Scientist: The target is a plasmid stabilization system protein from Alphaproteobacteria, possibly a single domain of it. Its sequence is: MKRPVVWAADATRDALNILSHIAEDDPDVAERIVDLIKAAGTSLGEIPTGRPGPVSGTFEKSLAPLPWILCYAVDDVPDEQRILILRVIHTARSWPKDAWPEQT

The binder is a nanobody, numbered sequentially rather than by an antibody scheme, and it starts as: QLQLVESGGGLVQAGGSMRLSCAASGTEFIYWMGWHRQAPGKQRELVARIGGGSTKYDDSVKGRFTISRDNTKNTVYLQMNSLKVEDTAVYYCAARTIDISGEDYKKLYWGQGTQVTVSS

Co-folded model of the target and the binder:
């Protein structure tokens, strides 16, 4: 059974900031990276594959080789669990431009 | 939902200038806006787009057309200079929206189109 996946406002803002930053160099690459972030978040509803995060009750899913982490919680509501994506975090302060995903 | 309203089309002599406007109304985040055109019997083609910190132009309009955006009004403009008869087409405003929290998280919206006719 898939769990519902909910994006917090901060996570939505994080994704838009990533999109804007990368789009300064290549708007098509930026859109593809957002597609990958969305897909990774959706997949947490099927199988929550993260490691424990630095804050109790949170988890981190690495998007390696991309430099992003999804920070999420499993939010208990009556009768079902859901995945709450809290943030989208950059893993390195100086991500090299040549390591971005290429167009297929 | 997003609505796009074009204005500014009409008849102009070759070598002339014309400015198109497109206003967006709605609450969705707009990633880029732009213009496509469709000449009679031809496919709709990109003219120019702006967003995500960059602009893109079709080769046939570079140096003659300029796209710009007024973020305070969610409005995009296409300044068309040195118009040629082959620029005659219906010009469509387009907008790409992104809302990662939604199921249909990427959407493409189109305006109704505005006719631009360049006479020789």
């Amino acid at each position: 059974m898939k769990r519902p996946v909910v994006w917090a406002a901060d996570a939505t803002r994080d994704a838009l900031n990533i999109l804007s930053h990368i789009a300064e160099d290549d708007p098509d690459v930026a859109e593809r990276i957002v597609d990958l972030i969305k897909a990774a978040g959706t997949s947490l509803g099927e199988i929550p594959t993260g490691r424990p995060g630095p804050v109790s009750g949170t988890f981190e899913k690495s998007l390696a080789p991309l430099p992003w982490i999804l920070c999420y919680a499993v939010d208990d509501v009556p009768d079902e669990q859901r995945i709450l994506i809290l943030r989208v975090i950059h893993t390195a302060r100086s991500w090299p431009k040549d390591a971005w995903p290429e167009q297929t | 939902q997003l609505q796009l309203v074009e204005s500014g089309g009409g008849l102009v002599q070759a070598g002339g200038s014309m400015r198109l406007s497109c206003a967006a109304s709605g609450t969705e985040f707009i990633y880029w806006m732009g213009w496509h055109r469709q000449a009679p019997g031809k496919q709709r083609e990109l003219v120019a787009r702006i967003g995500g910190g960059s602009t893109k132009y079709d080769d046939s309009v570079k140096g003659r057309f300029t796209i710009s955006r007024d973020n305070t009004k969610n409005t995009v403009y296409l300044q068309m200079n040195s118009l040629k008869v082959e620029d005659t087409a219906v010009y469509y405003c387009a907008a790409r929206t992104i809302d990662i929290s939604g199921e249909d998280y990427k959407k493409l919206y189109w305006g109704q189109g505005t006719q631009v006719t360049v006479s020789s």

Where is the site?

Colleague: It is mostly helical, running from target Thr12 to Lys38, with Trp7 contributed by a strand. Every effect on binding described here, like every structure, comes from computational prediction rather than laboratory measurement.

Scientist: The first candidate changes Ser101 to Phe in CDR3, where the serine only grazes target Trp7, Thr12 and Lys38. Which binds more tightly, the candidate or the starting sequence?

Colleague: The starting sequence, by a large predicted margin. The candidate cannot be placed reliably on the target, so there are no contacts to interpret. A rigid, bulky ring may not fit here.

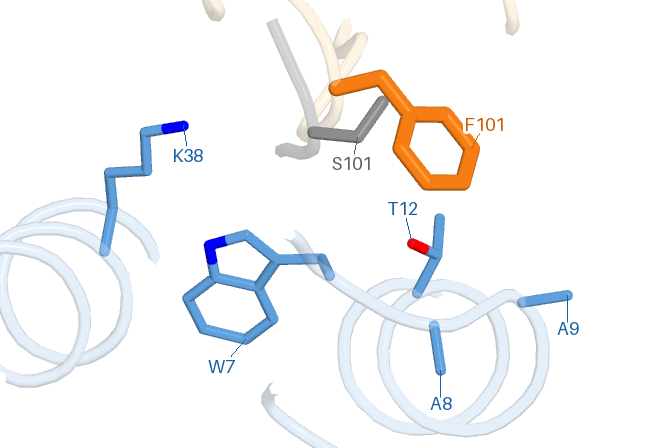
Ser101 to Phe, with the old side chain gray, the new one orange, and target Trp7, Ala8, Ala9, Thr12 and Lys38 blue. The close-ups each come from a single predicted structure, whose polar contacts are dashed; only those that persist from model to model count as bonds in the text.

Scientist: In CDR1, Tyr31 rests against target Leu19 and Ala23 and hydrogen-bonds to the Pro27 backbone. Would Tyr31 to Phe leave binding unaffected?

Colleague: No, predicted binding rises, and this becomes the parent sequence for subsequent replacements. Phe31 contacts target Ala23, Ala30 and Glu31. Binder Trp32 and Arg96 gain contacts with target Glu31, and binder Ile98 reaches target Val34. Losing the hydroxyl may let the ring settle more comfortably.

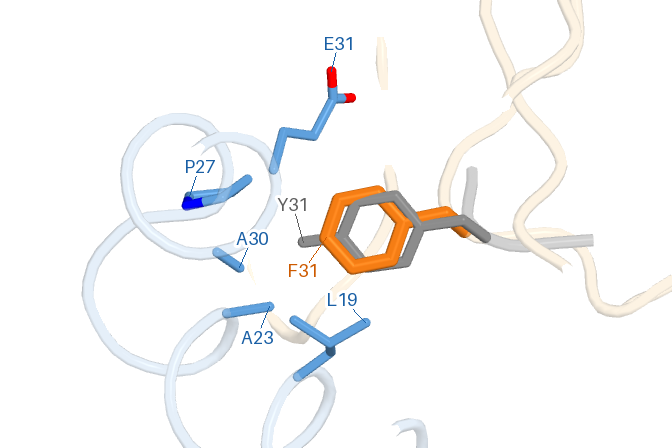
Tyr31 to Phe, beside target Leu19, Ala23, Pro27, Ala30 and Glu31.

Scientist: Take Ile100 to Trp with Lys106 to Ala, both in CDR3. The isoleucine nestles among target Trp7, Thr12, Ala15, Val34, Ile37 and Lys38, while the lysine forms salt bridges with target Glu31 and Asp35. Tighter or looser than the parent sequence?

Colleague: Much looser in the prediction. Trp100 keeps most of those neighbours, but Ala106 makes no lasting contact, and binder Gly102 loses its hydrogen bond to target Lys38. Lost charge pairing, crowding or both could be responsible.

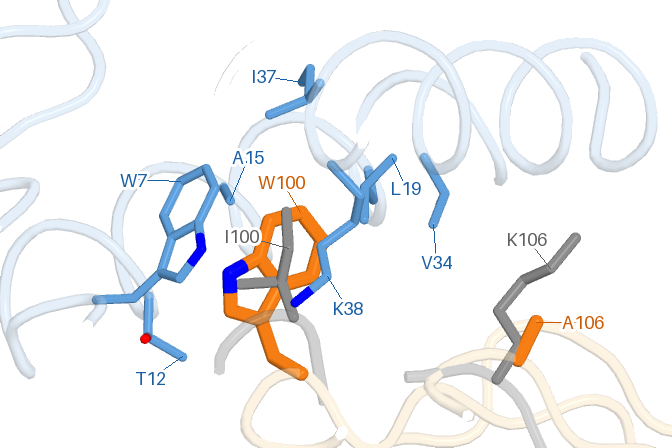
Ile100 to Trp and Lys106 to Ala, with target residues including Trp7, Ala15, Ile37 and Lys38.

Scientist: Gly102 in CDR3 hydrogen-bonds through its backbone to target Lys38. Compare Gly102 to Asp with the parent sequence: which binds more tightly?

Colleague: Neither; they are predicted to be equivalent, so glycine stays. Asp102 keeps the backbone bond without forming a salt bridge to that lysine, which suggests the side chain adds little.

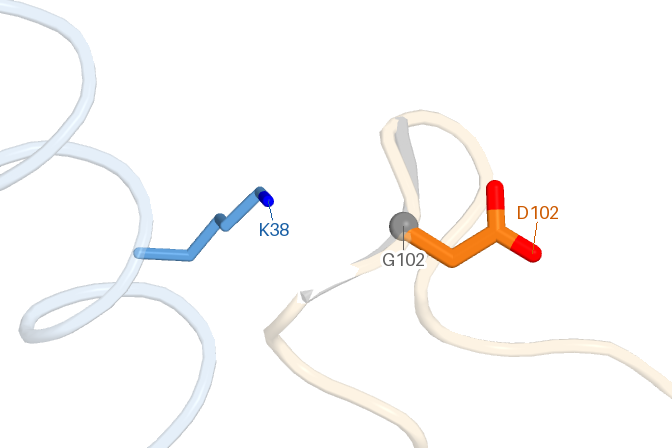
Gly102 to Asp, beside target Lys38.

Scientist: Gly52 in CDR2 shares a backbone hydrogen bond with target Glu24. Tyr105 in CDR3 lies against target Asp35 and Lys38, hydrogen-bonding to the aspartate. Is binding unaffected by Gly52 to Met with Tyr105 to Glu?

Colleague: No, it is expected to drop sharply. Met52 trades the backbone bond for contact with target Ser20 and Ala23. Glu105 puts negative charge beside target Asp35, and binder Lys106 loses its bridge to target Glu31. Repulsion is plausible, though this pair cannot apportion the blame.

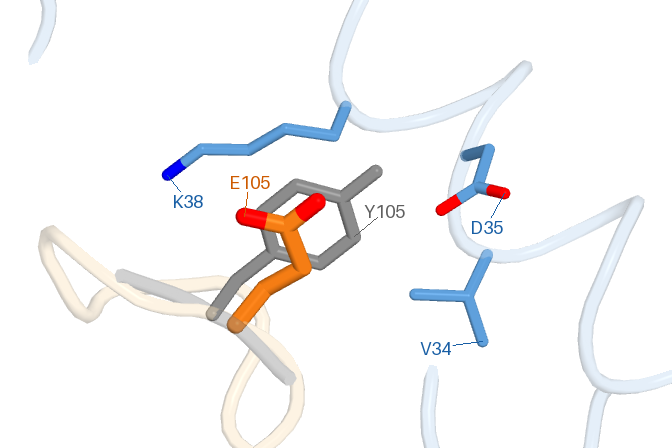
Tyr105 to Glu, beside target Val34, Asp35 and Lys38.

Scientist: Does Gly102 to Tyr, at the backbone contact with target Lys38, make binding tighter or looser?

Colleague: Neither; modelled binding is about the same, and the parent sequence stands. The backbone bond persists, and the ring finds no partner on the target.

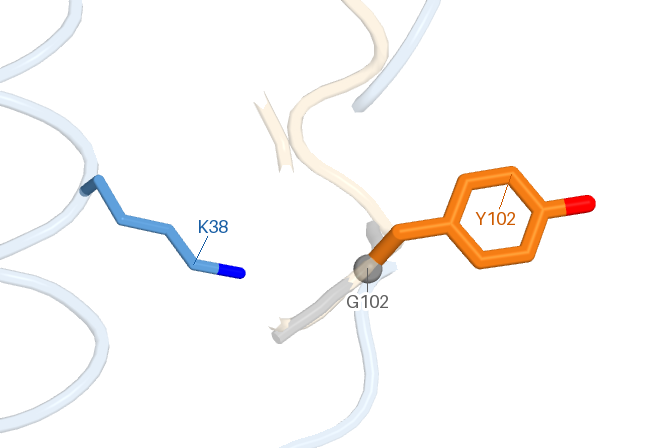
Gly102 to Tyr, beside target Lys38.

Scientist: Tyr105 to Arg puts a positive side chain where the ring meets target Asp35 and Lys38. Which binds more tightly, candidate or parent sequence?

Colleague: The predictions strongly favor the parent sequence, and give no dependable arrangement for the candidate. Complementing the aspartate's charge apparently cannot substitute for the ring, and the target lysine might repel arginine.

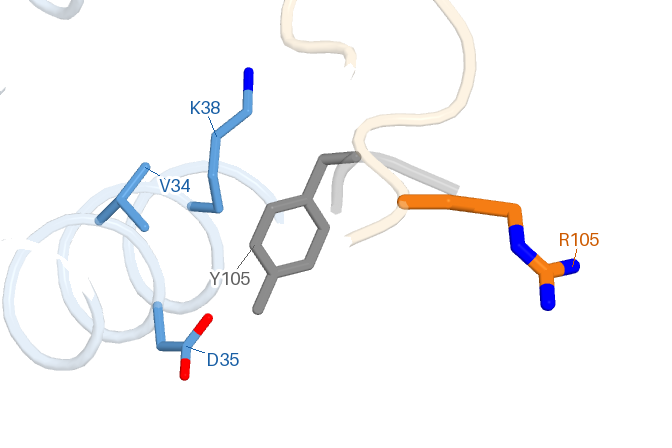
Tyr105 to Arg, beside target Val34, Asp35 and Lys38.

Scientist: Binder Phe31 touches target Ala23, Ala30 and Glu31. Is it true that Phe31 to Trp makes no difference?

Colleague: No, computed binding drops. Trp31 contacts target Leu19 and Ala23, while target Glu31 loses its hydrogen bond with binder Trp32 and its salt bridge with binder Arg96. The larger ring probably disturbs those polar neighbours.

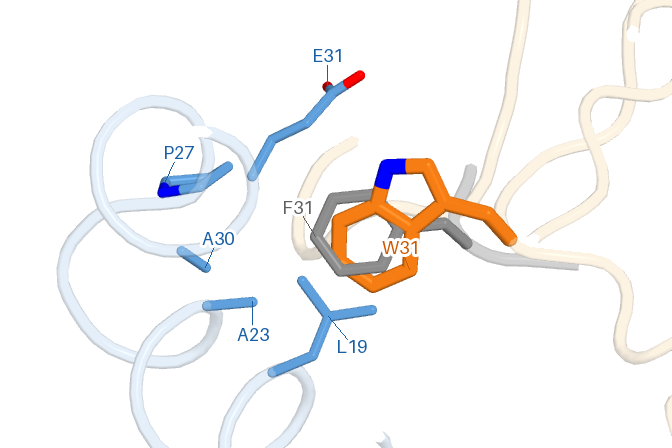
Phe31 to Trp, beside target Leu19, Ala23, Pro27, Ala30 and Glu31.

Scientist: Consider Ser101 to Gln with Gly102 to Gln. The serine skims target Trp7, Thr12 and Lys38, and the glycine backbone bonds to that lysine. Tighter or looser?

Colleague: Neither, by prediction, so neither replacement is kept. Gln101 leans on target Trp7 and hydrogen-bonds to its backbone, and Gln102 preserves the existing bond. However, binder Ile100 loses contact with target Ala15 and Ile37, so gains and losses may cancel.

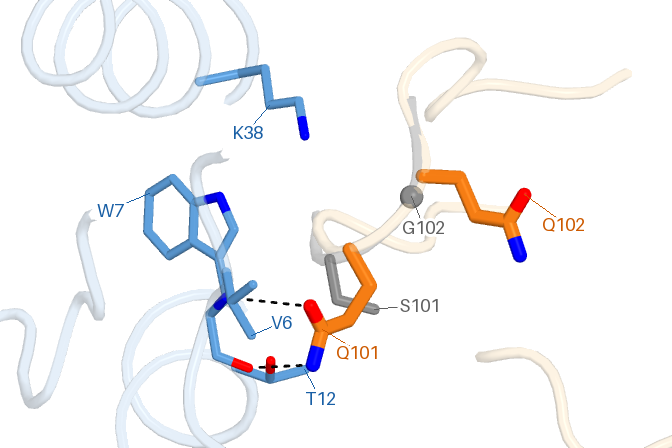
Ser101 to Gln and Gly102 to Gln, beside target Val6, Trp7, Thr12 and Lys38.

Scientist: Gly51 in CDR2 hardly reaches target Pro27. How does Gly51 to Ser compare with the parent sequence?

Colleague: The candidate is predicted to bind more tightly, so Ser51 joins Phe31 in the parent sequence. Serine sits against the proline, although binder Trp32 loses its bond to target Glu31. A small side chain may fill a gap or steady the loop.

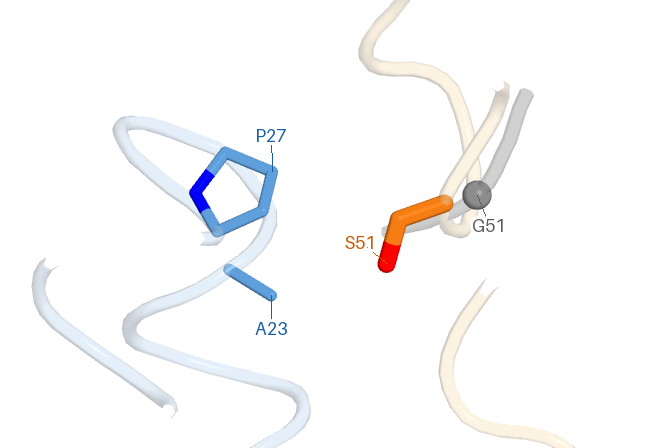
Gly51 to Ser, beside target Ala23 and Pro27.

Scientist: Binder Tyr105 still hydrogen-bonds to target Asp35 and lies against it and Lys38. Would Tyr105 to Asn leave binding unaffected?

Colleague: No, predicted binding falls steeply. Asn105 retains the hydrogen bond but loses the packing, which suggests that the ring's broad surface is what makes tyrosine valuable here.

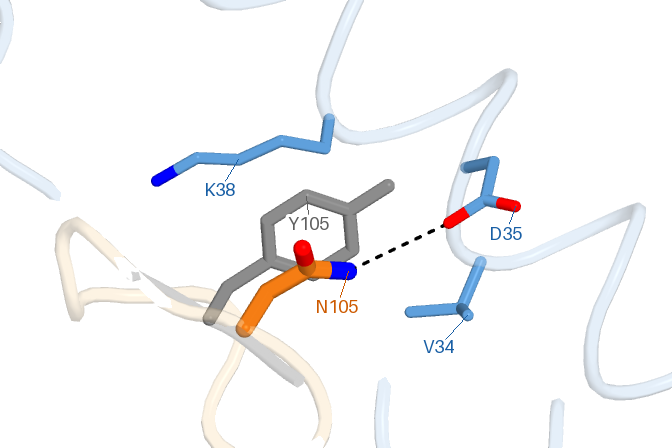
Tyr105 to Asn, beside target Val34, Asp35 and Lys38.

Scientist: And Tyr105 to Glu alone, at that same contact with target Asp35 and Lys38: tighter or looser?

Colleague: Far looser, as modelled. Glu105 still touches the lysine but sits close to the aspartate, where like charges probably repel. This replacement is therefore damaging even without methionine at binder position 52.

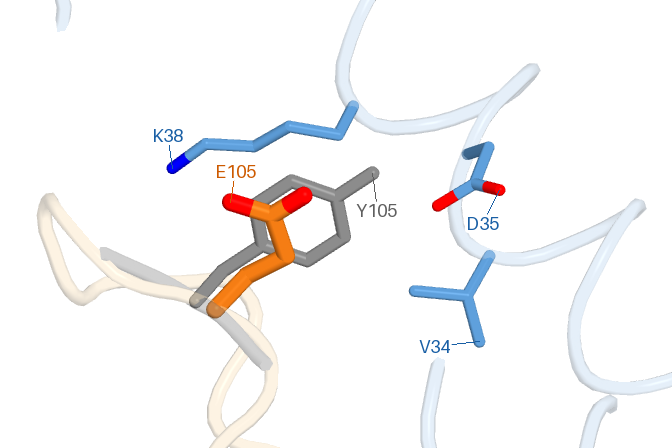
Tyr105 to Glu, beside target Val34, Asp35 and Lys38.

Scientist: The next candidate combines Phe31 to Val with Ile98 to Phe. In the parent sequence, Phe31 now touches target Leu19, Ala23, Pro27, Ala30 and Glu31, and Ile98 in CDR3 touches target Leu19 and Val34. Which binds more tightly?

Colleague: The candidate, according to the prediction, and both replacements carry forward. Val31 only brushes target Ala23 and Pro27, while Phe98 covers target Leu19, Ala30, Glu31 and Val34. Binder Ser51 also gains a hydrogen bond to the target Ala23 backbone. One loop seems to take over space vacated by the other, but neither replacement can be credited alone.

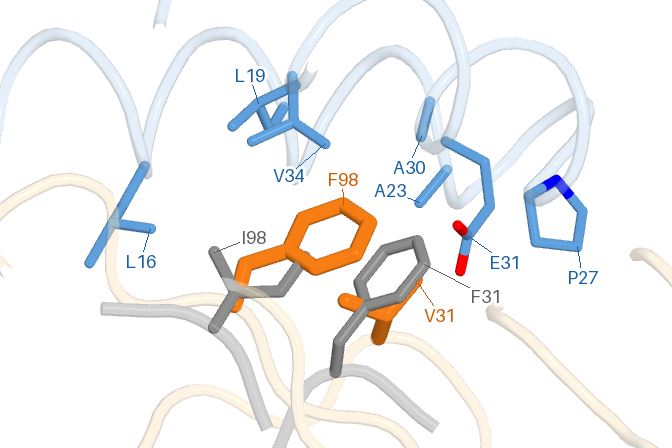
Ile98 to Phe and Phe31 to Val, with target residues including Leu19, Ala23, Ala30, Glu31 and Val34.

Scientist: With that ring covering target Leu19, Ala30, Glu31 and Val34, is binding unaffected by Phe98 to Val?

Colleague: Yes, predicted binding is essentially unchanged, and Phe98 stays. Valine keeps only the contact with target Val34, but binder Trp32 and Arg96 gain contacts with target Glu31, and binder Ile100 with target Val34. The neighbours appear to compensate for a smaller nonpolar residue.

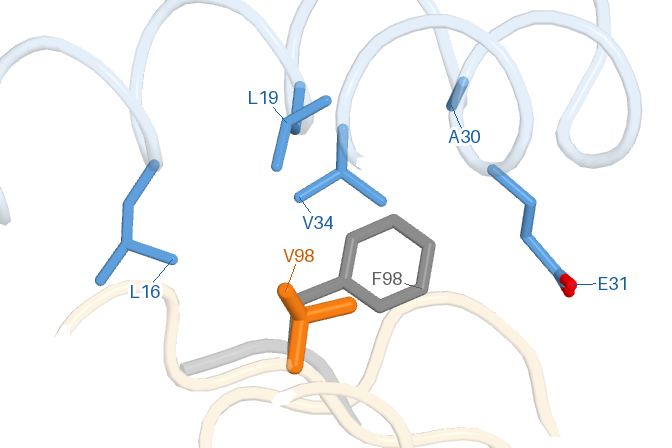
Phe98 to Val, beside target Leu16, Leu19, Ala30, Glu31 and Val34.

Scientist: Gly53 in CDR2 makes only glancing contact with target Glu24. Does Gly53 to Asn tighten or loosen binding?

Colleague: Neither; it is expected to bind about as well, and is not kept. Asn53 makes a backbone hydrogen bond with target Glu24 and another bond to Asp25. These may merely repay the cost of displacing water.

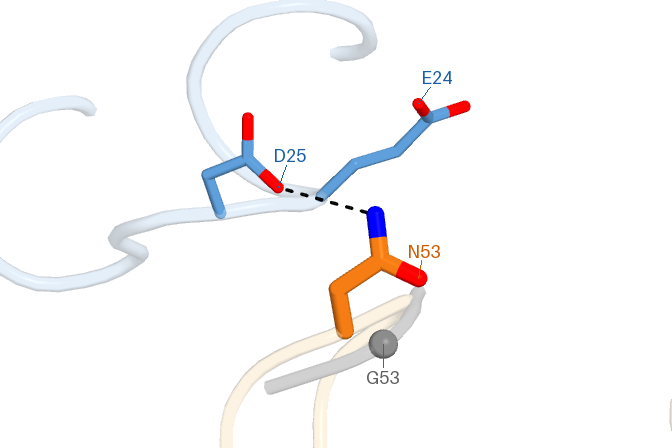
Gly53 to Asn, beside target Glu24 and Asp25.

Scientist: Arg49 in CDR2 forms a salt bridge with target Asp28. Compare Arg49 to Tyr with the parent sequence: which binds more tightly?

Colleague: The parent sequence does, in the prediction. Tyr49 gives up the bridge and rests on target Pro27, which binder Ser51 no longer packs against. The ring's contact seems a poor exchange for the charge pair.

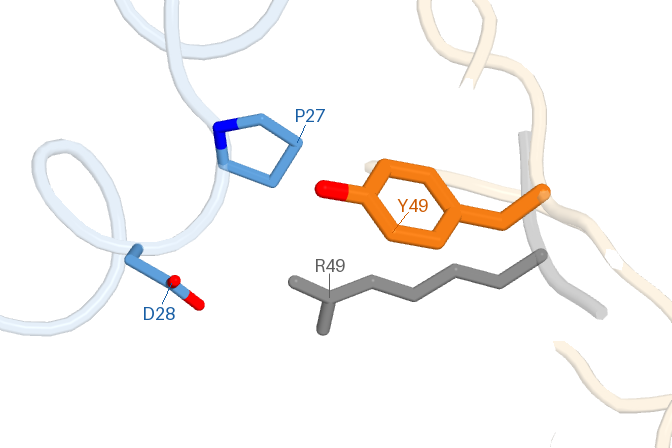
Arg49 to Tyr, beside target Pro27 and Asp28.

Scientist: Would Gly102 to Gln by itself, where the backbone bonds to target Lys38, leave binding unaffected?

Colleague: Yes, computed binding is much the same, so glycine remains. The bond survives, presumably because it needs no particular side chain.

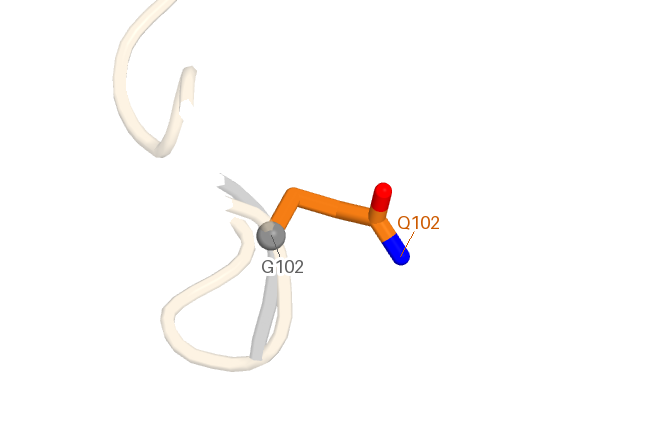
Gly102 to Gln, with no target residue near enough to be drawn.

Scientist: Phe98 to Lys replaces the ring lying on target Leu19, Ala30, Glu31 and Val34. Tighter or looser?

Colleague: The prediction is far looser, with no trustworthy placement of the binder. Despite the nearby glutamate, this patch is mostly nonpolar, and burying a charge there is probably costly.

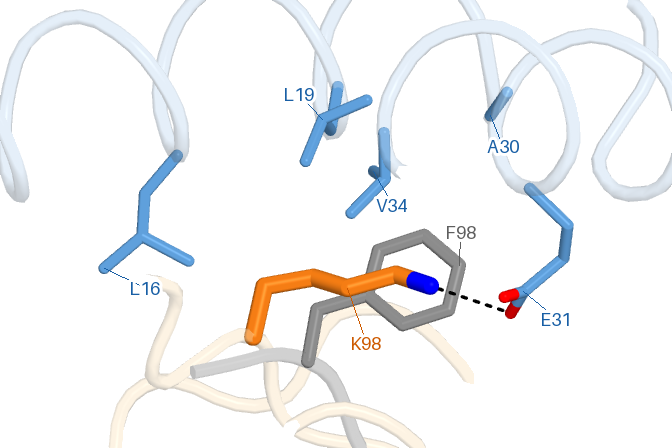
Phe98 to Lys, beside target Leu16, Leu19, Ala30, Glu31 and Val34.

Scientist: Binder Gly102 still bonds to target Lys38 in the present parent sequence. Which binds more tightly, that sequence or its Gly102 to Asp candidate?

Colleague: Neither; they look equivalent as modelled, and the replacement is not adopted. The backbone bond holds, and the added charge again seems to go unused.

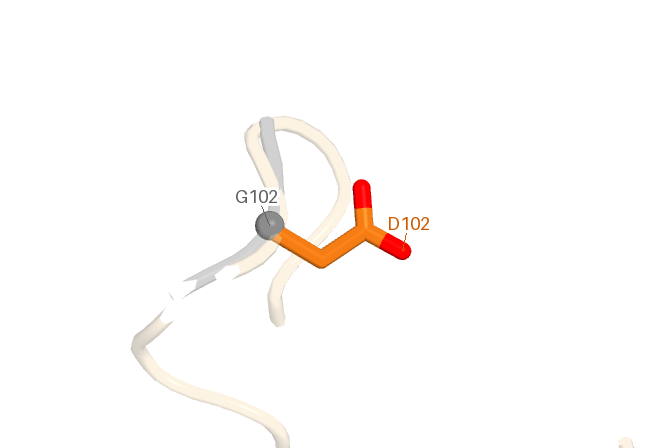
Gly102 to Asp, with no target residue near enough to be drawn.

Scientist: Which sequence ranks best overall?

Colleague: The one carrying Tyr31 to Val, Gly51 to Ser and Ile98 to Phe. It is predicted to bind far better than the start, with a confidently modelled interface: QLQLVESGGGLVQAGGSMRLSCAASGTEFIVWMGWHRQAPGKQRELVARISGGSTKYDDSVKGRFTISRDNTKNTVYLQMNSLKVEDTAVYYCAARTFDISGEDYKKLYWGQGTQVTVSS

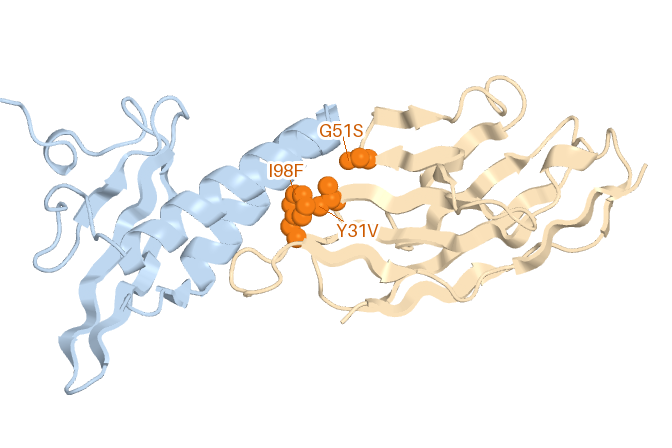
The whole final complex, with the target pale blue, the binder pale orange, and side chains that differ from the start as orange spheres.

Scientist: What does this target want from a binder?

Colleague: The predictions favor nonpolar packing on its helices, bordered by positive charges. In CDR3, Ile100 sits among target Trp7, Thr12, Ala15, Ile37 and Lys38, and position 98 suits a hydrophobic residue, Phe or Val, against target Val34. Binder Tyr105 supplies both a ring and a hydrogen bond at target Asp35. Around these, binder Arg49 pairs with target Asp28, binder Arg96 with target Glu31, and binder Lys106 with target Glu31 and Asp35.

Elsewhere in the binder, they favor serine at 51, and either Phe at 31 or Val there alongside Phe98. Position 102 works through its backbone and tolerates varied side chains. They disfavor Arg, Asn or Glu at 105, Lys at 98, Phe at 101, Trp at 31, Tyr at 49, and Trp100 combined with Ala106.